The target was the putative beta-lactamase-inhibitor-like PepSY-like domain-containing protein from Parapedobacter.

Target sequence: MLQEFLISQVFPVLGLYFVGVTKYTDMKKLLLGLTVITFISLSAVGQDAQRRGVPAVVLNAFQQQFPKARQVEWEKKKDGNYEVEFDIGLISRDHQAIISPEGKVLRYEEEITSSSLPDAVKTQIKTEFAEYRIGDVKKIEVDGKITYAVELDNRYGDLKVDFDPEGKIVKERMD

Starting minibinder sequence: EEEEEEEEEAEESGLTPEQRQYVRKVYRIFAKQINRFADEGGDLETVAQLRKALLKMIPELEKAL

Predicted complex (target, then binder):
């Protein structure tokens, strides 16, 4: 709404203003006109950030917990929570969080290498899933509890297994 | 009559492409039933046993082809 108002109201006025200036308008009036246009543009930029629909309390919670995040992308979920994908450092996007409308981080996911899995998880995979190849690996944190979501592939299909840090299988699903 | 100069001898199973697709279809059918058992409240120990049984059955199916 604000951006459409600026476009429909400002651009015609801007054109008229330039015509008036070419008729030897006072330099003070020209400087004043440029200042007003700049001020309006800055206000529209601030409004655009809020039009993504992410509440300030959520943005503040995210900034406080992930101050070095970059390439930040937001999505509002159907349940009213906010999903954010981001990078930390120069590595590609491999971080995701779910944040409540009240600003509580409900879930955090980080893509990791298989070498970063706990030794107990690596041992369990070698023991119970020797016929599979390790694919994508994620570290997931919910309320301070950590699980590892591991994709395991073979020539017939994929298997997704969640492990606790001690290597216990928490969930298993064939795709 | 078969394309013996084809790279089929590099296959781990020795099956034709159609036979491999058939084996994958059988695998997917059983995998869906295992997932349904889990979705209906089946315990993880039994899910793991069913998965292991499926993986034992598939090589036997391949040998029979």

All structures and outcomes here were predicted, and none came from measurement.

## Mutant 1: E12D/Y27F/I58D

In the starting binder, loop residue Glu12 lay against target Arg155. Tyr27 in helix 1 touched target Tyr156 and Met174, and Ile58 in helix 2 met the same tyrosine. Predicted binding was greatly reduced, and the start remained the working design. No reliable pose emerged. A charge at position 58, beside an aromatic ring, may have been costly, but this replacement was not tested alone.

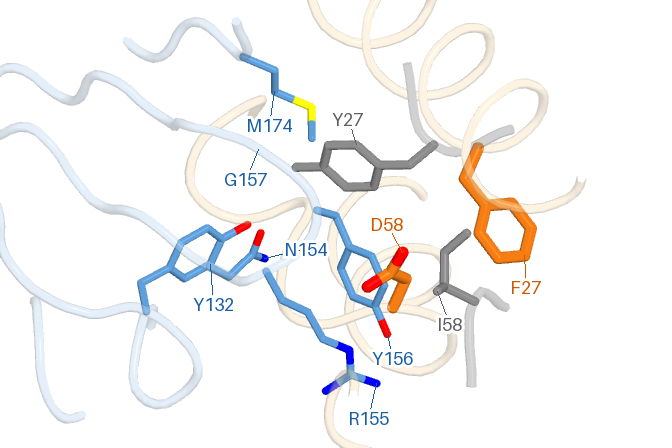
Y27F and I58D laid onto the starting pose near target Tyr156 and Met174, with old side chains gray, new ones orange and target residues blue. In every panel, a dashed line is a polar contact in that particular model; only those that persist from model to model count as bonds in the text.

## Mutant 2: I34S/I58L

Binder Ile34 in helix 1 rested on target Met174, and Ile58 on target Tyr156. Predicted binding was essentially unchanged, and neither replacement was kept. Ser34 only grazed the methionine, while Leu58 still met the tyrosine. Binder Tyr27 gained a hydrogen bond to the backbone of target Asp158, and Arg51 reached target Tyr132, perhaps offsetting the lost packing.

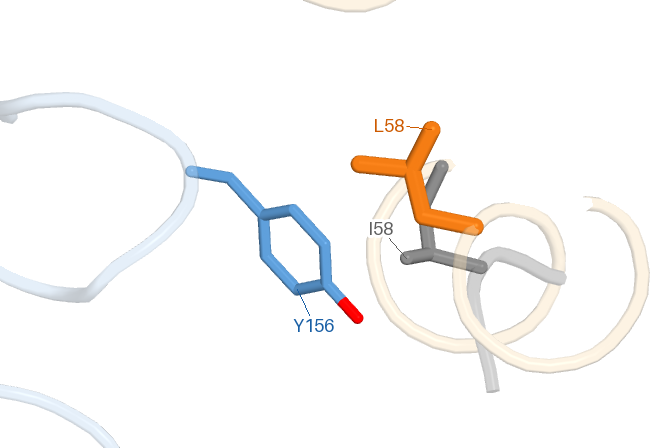
I58L beside target Tyr156.

## Mutant 3: I58S/P59Q

In the binder's helix 2, Ile58 touched target Tyr156, whereas Pro59 had no lasting contact. The pair was predicted to strengthen binding, and this mutant became the working design. Ser58 stayed against the tyrosine, Gln59 hydrogen-bonded to target Glu131, and binder Arg24 and Leu55 also reached target Tyr156. Removing a proline may have eased the helix while supplying a hydrogen-bond donor, though the two effects could not be separated.

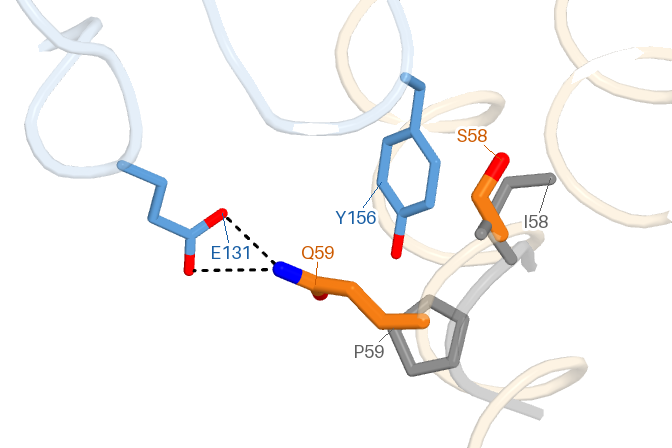
P59Q and I58S with target Glu131 and Tyr156.

## Mutant 4: I34V/D39L

In helix 1, binder Ile34 contacted target Met174, and Asp39 formed a salt bridge with target Arg173. Predicted binding fell sharply, so the mutant was dropped. It could not be placed with confidence. Since serine had been tolerated at position 34, losing the charge pair seemed the likelier cause.

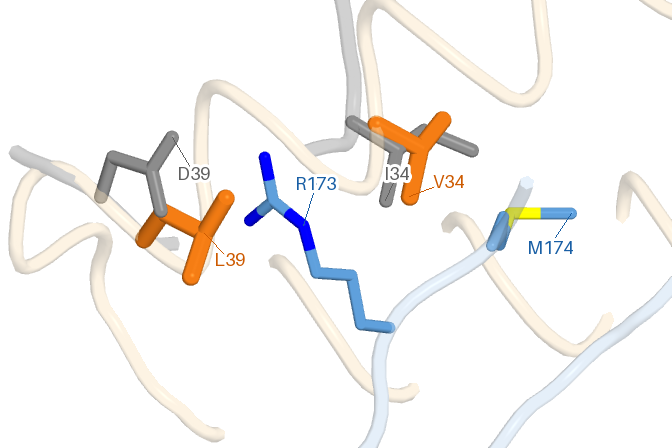
D39L and I34V laid onto the working design's pose, near target Arg173 and Met174.

## Mutant 5: A31I/E62T

Binder Ala31 in helix 1 sat against target Met174. Glu62 in helix 2 paired with target Arg155 and both touched and hydrogen-bonded to target Tyr156. The replacements were predicted to weaken binding greatly and were discarded. The arrangement of the complex was uncertain. Isoleucine may have crowded the methionine, and short, neutral threonine could not have supplied the salt bridge.

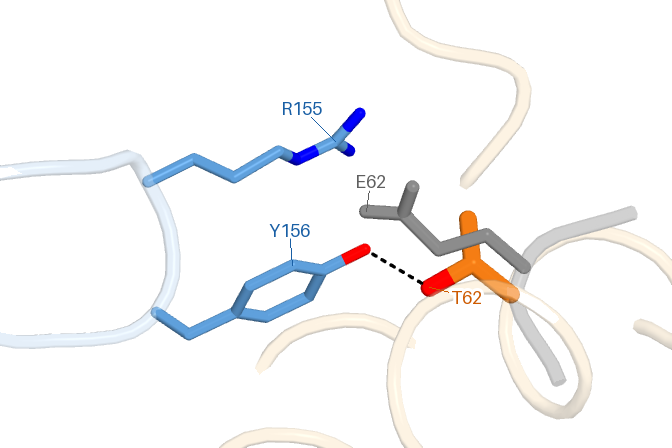
E62T with target Arg155 and Tyr156.

## Mutant 6: D39Q/R51Y

Binder Asp39 paired with target Arg173. Arg51 in helix 2 lay across target Phe129, Leu159 and Glu172, forming a salt bridge with the last. Predicted binding was much reduced, and the working design stood. No dependable pose was found, possibly because both replacements removed charges that complemented the target.

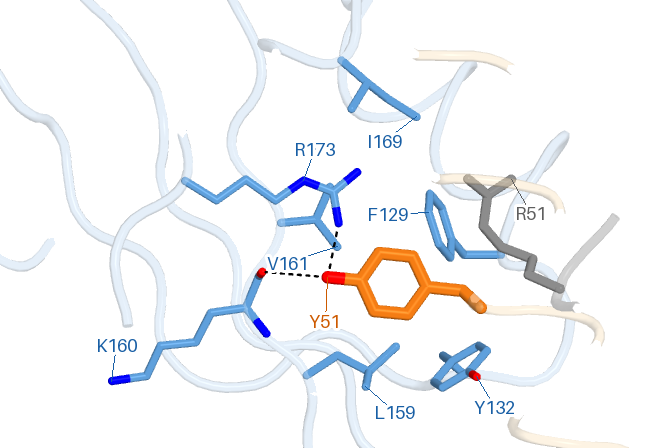
R51Y among target residues including Phe129, Tyr132 and Leu159.

## Mutant 7: E12I/A31E/R51K

Binder Glu12 only brushed target Arg155, Ala31 met target Met174, and Arg51 spanned target Phe129, Leu159 and Glu172. A large loss of predicted binding ruled this mutant out. Its contacts could not be assigned. Glutamate probably suited the methionine surface poorly, and lysine, although positive, lacks the broad hydrogen-bonding head of arginine.

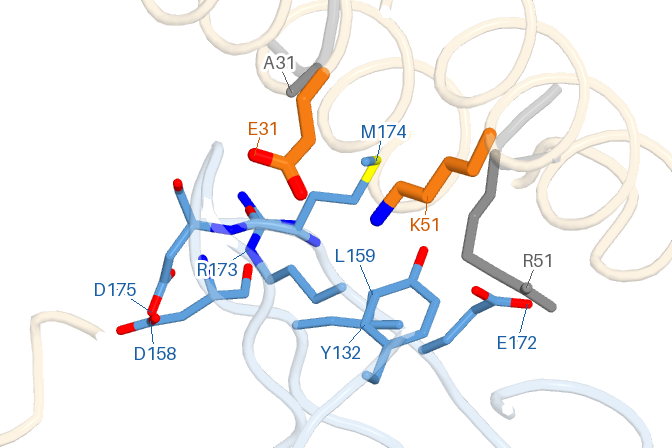
R51K and A31E laid onto the working design's pose, near target Leu159, Glu172 and Met174.

## Mutant 8: R24L/Y27F

Binder Arg24 and Tyr27, both in helix 1, leaned on target Tyr156. Predicted binding stayed about the same, and the working design was retained. Leu24 and Phe27 each kept that contact, suggesting that nonpolar surface sufficed here without the charge or the hydroxyl.

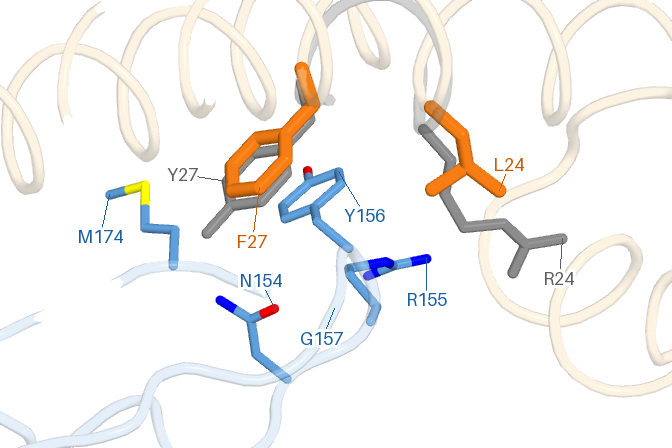
Y27F and R24L near target Arg155, Tyr156 and Met174.

## Mutant 9: L54E/L55P

In helix 2, binder Leu54 touched target Met174, and Leu55 covered target Glu131, Tyr132 and Tyr156. This pair was predicted to weaken binding severely and was set aside. In a shifted pose, Glu54 still met the methionine and hydrogen-bonded to target Asn154, but Pro55 made only glancing contacts.

Binder Tyr27 gained contacts with target Gly157, Asp158 and Asp175. However, Arg24 lost its packing against target Tyr156, Arg51 its packing against target Glu172, and Gln59 its hydrogen bond to target Glu131. Proline may have distorted the helix, compounding the loss of hydrophobic surface.

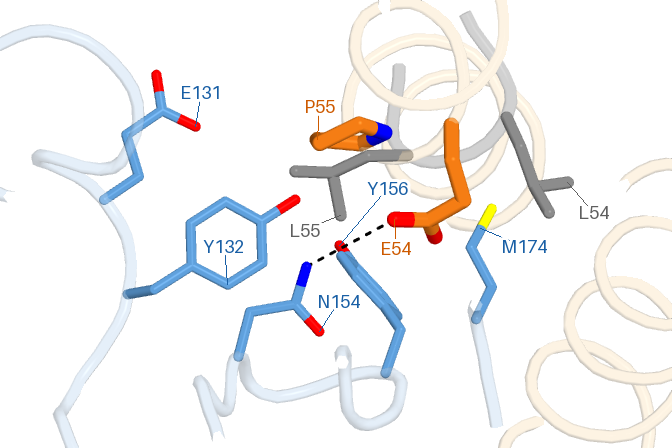
L55P and L54E near target Glu131, Asn154 and Met174, with the previous binder laid onto the new pose.

## Mutant 10: Y27R/N35K/A48Q

Binder Tyr27 touched target Tyr156, and Ala48 in helix 2 grazed target Glu172. Asn35 in helix 1 lay against target Arg173 and Met174, hydrogen-bonding to the latter's backbone. Predicted binding was greatly reduced, and nothing was carried forward. No trustworthy pose resulted. The added positive charges may have been repelled by target Arg155 and Arg173.

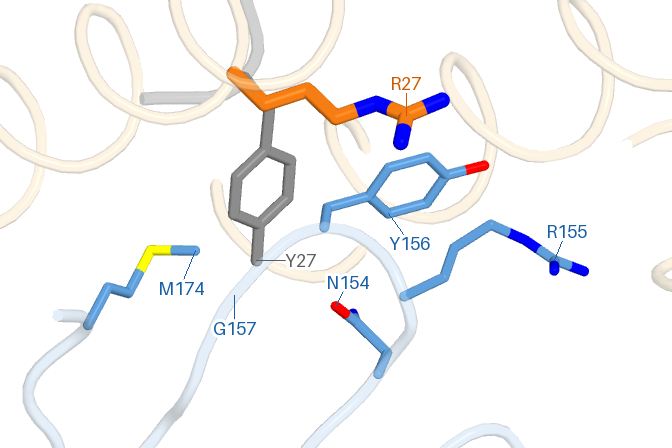
Y27R laid onto the working design's pose, near target Arg155, Tyr156 and Met174.

## Mutant 11: D39E/R51I/L55E

Binder Asp39 and Arg51 formed salt bridges with target Arg173 and Glu172, respectively, while Leu55 lay over target Glu131, Tyr132 and Tyr156. With predicted binding far weaker, the mutant was rejected. Its placement was unresolved. Isoleucine could not have kept the arginine's salt bridge, and Glu55 may have repelled target Glu131.

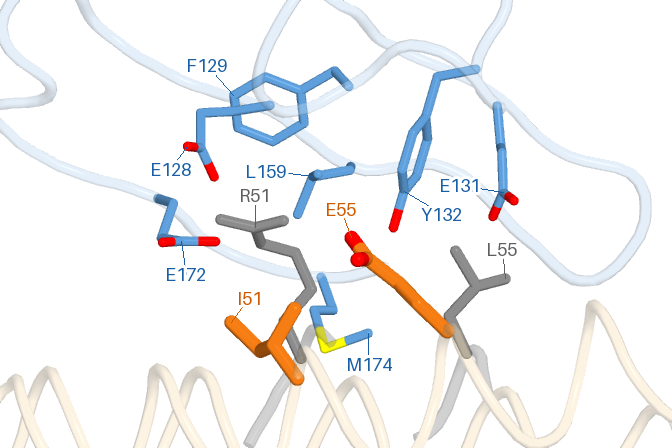
R51I and L55E laid onto the working design's pose, near target Phe129, Glu131 and Glu172.

## Mutant 12: D39E/L54Y

Binder Asp39 paired with target Arg173, and Leu54 rested on target Met174. Predicted binding dropped steeply, leaving the working design in place. The pose moved, and Glu39 found no steady partner despite keeping the charge. Tyr54 still touched the methionine, but binder Val23, Arg24 and Tyr27 came away from target Tyr156. Either larger side chain could have upset the fit.

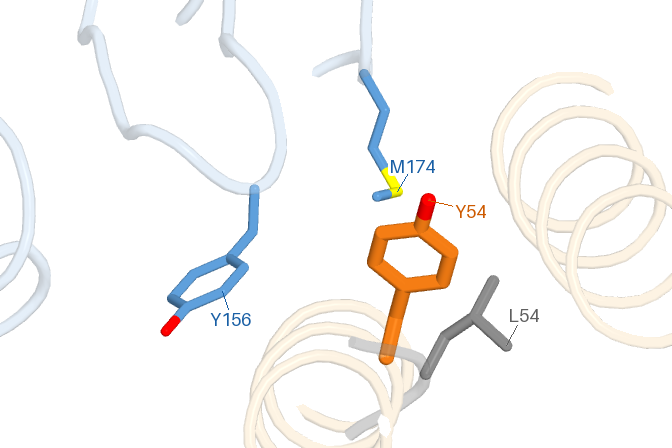
L54Y near target Tyr156 and Met174, with the previous binder laid onto the new pose.

## Mutant 13: A31S/R51E

Binder Ala31 contacted target Met174, and Arg51 contacted target Phe129, Leu159 and Glu172. The replacements were predicted to weaken binding greatly and were not adopted. No convincing complex formed in the prediction. Reversing the charge opposite target Glu172 was a plausible cause, although the more polar Ser31 may have contributed.

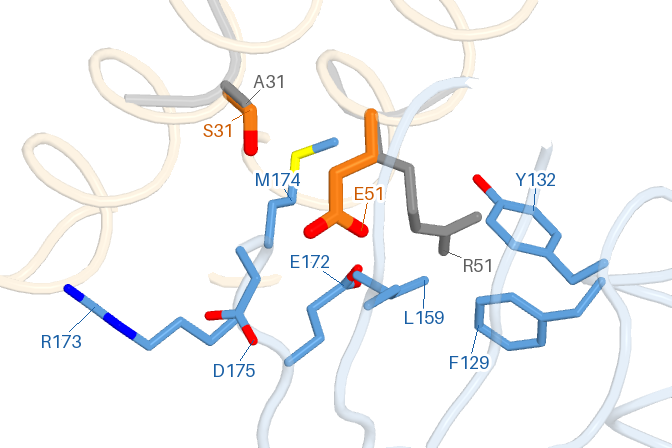
R51E and A31S laid onto the working design's pose, near target Phe129, Glu172 and Met174.

## Mutant 14: E9N/Y27H/K52R

Binder loop residue Glu9 had no stable contact, Tyr27 touched target Tyr156, and Lys52 in helix 2 formed a salt bridge with target Glu128. Predicted binding was improved, and all three replacements entered the working design. Asn9 brushed target Arg155, His27 stayed on the tyrosine, and Arg52 kept the salt bridge. Such similar contacts did not clearly explain the gain.

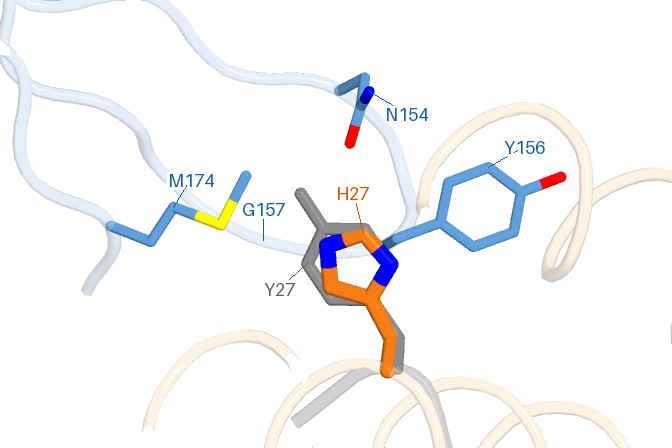
Y27H near target Asn154, Tyr156 and Met174.

## Mutant 15: P17L/N35S

In helix 1, binder Pro17 made no persistent contact, while Asn35 touched target Arg173 and Met174 and hydrogen-bonded to the methionine's backbone. Predicted binding was reduced, so both replacements were dropped. Leu17 likewise found no steady partner, and binder Arg24 gained contact with target Arg155. Ser35 preserved the hydrogen bond but lost the packing, which may account for the decline.

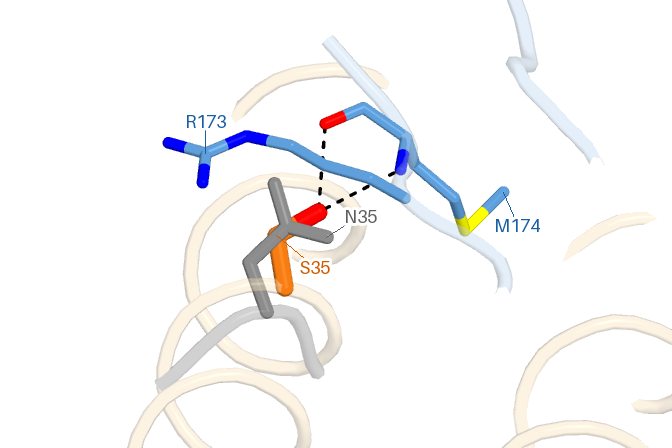
N35S with target Arg173 and Met174.

## Mutant 16: E12R/R51E/R52E

Binder Glu12 lightly touched target Arg155. Arg51 formed salt bridges with target Glu128 and Glu172 and lay against target Phe129, Leu159 and Met174, while Arg52 also paired with target Glu128. The three charge reversals were predicted to weaken binding drastically and were discarded. No pose was reliable, probably because glutamates at positions 51 and 52 would have faced an acidic patch.

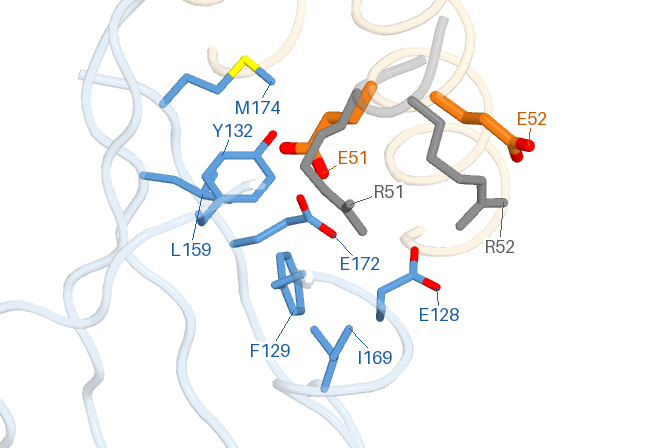
R51E and R52E laid onto the working design's pose, near target Glu128, Phe129 and Glu172.

## Final design and target preferences

Mutant 14 was the best overall, carrying E9N/Y27H/K52R/I58S/P59Q. Its predicted binding was greatly improved over the start, and its interface was modelled with confidence.

Final sequence: EEEEEEEENAEESGLTPEQRQYVRKVHRIFAKQINRFADEGGDLETVAQLRRALLKMSQELEKAL

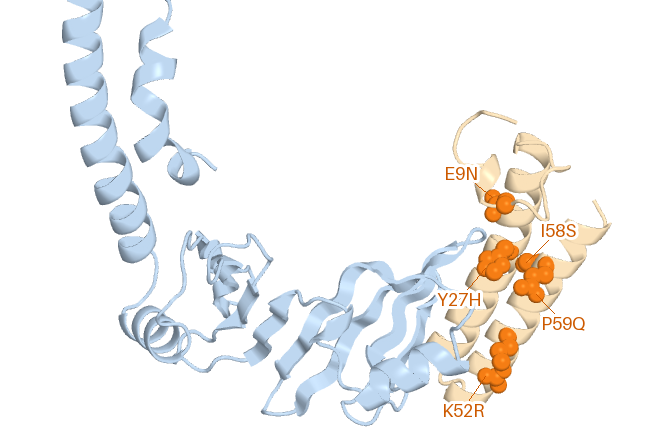
The whole final complex, with the target pale blue, the binder pale orange and side chains that differ from the start as orange spheres.

The predictions favored matching the target's charges. Binder Arg51 paired with target Glu128 and Glu172 while lying against target Phe129 and Leu159. Arg52 also met target Glu128, Asp39 met target Arg173, and Glu62 engaged target Arg155 and Tyr156. Every mutant that replaced Arg51 or Asp39 fared far worse, even with the charge conserved, although each carried other replacements too.

Around target Met174, the predictions favored small Ala31, aliphatic Leu54, and Asn35 with its packing and backbone hydrogen bond. Binder Ile34 also touched the methionine but appeared less critical. The surroundings of target Tyr156 were more permissive: binder position 27 accepted tyrosine, phenylalanine or histidine, position 24 arginine or leucine, and position 58 uncharged isoleucine, leucine or serine. Beside target Glu131, the favored design had hydrophobic Leu55 and hydrogen-bonding Gln59.

As inferences from combined replacements, the predictions argued against like charges facing the target's, proline at binder position 55, acidic side chains at 54, 55 or 58, and extra bulk at 31 or 54.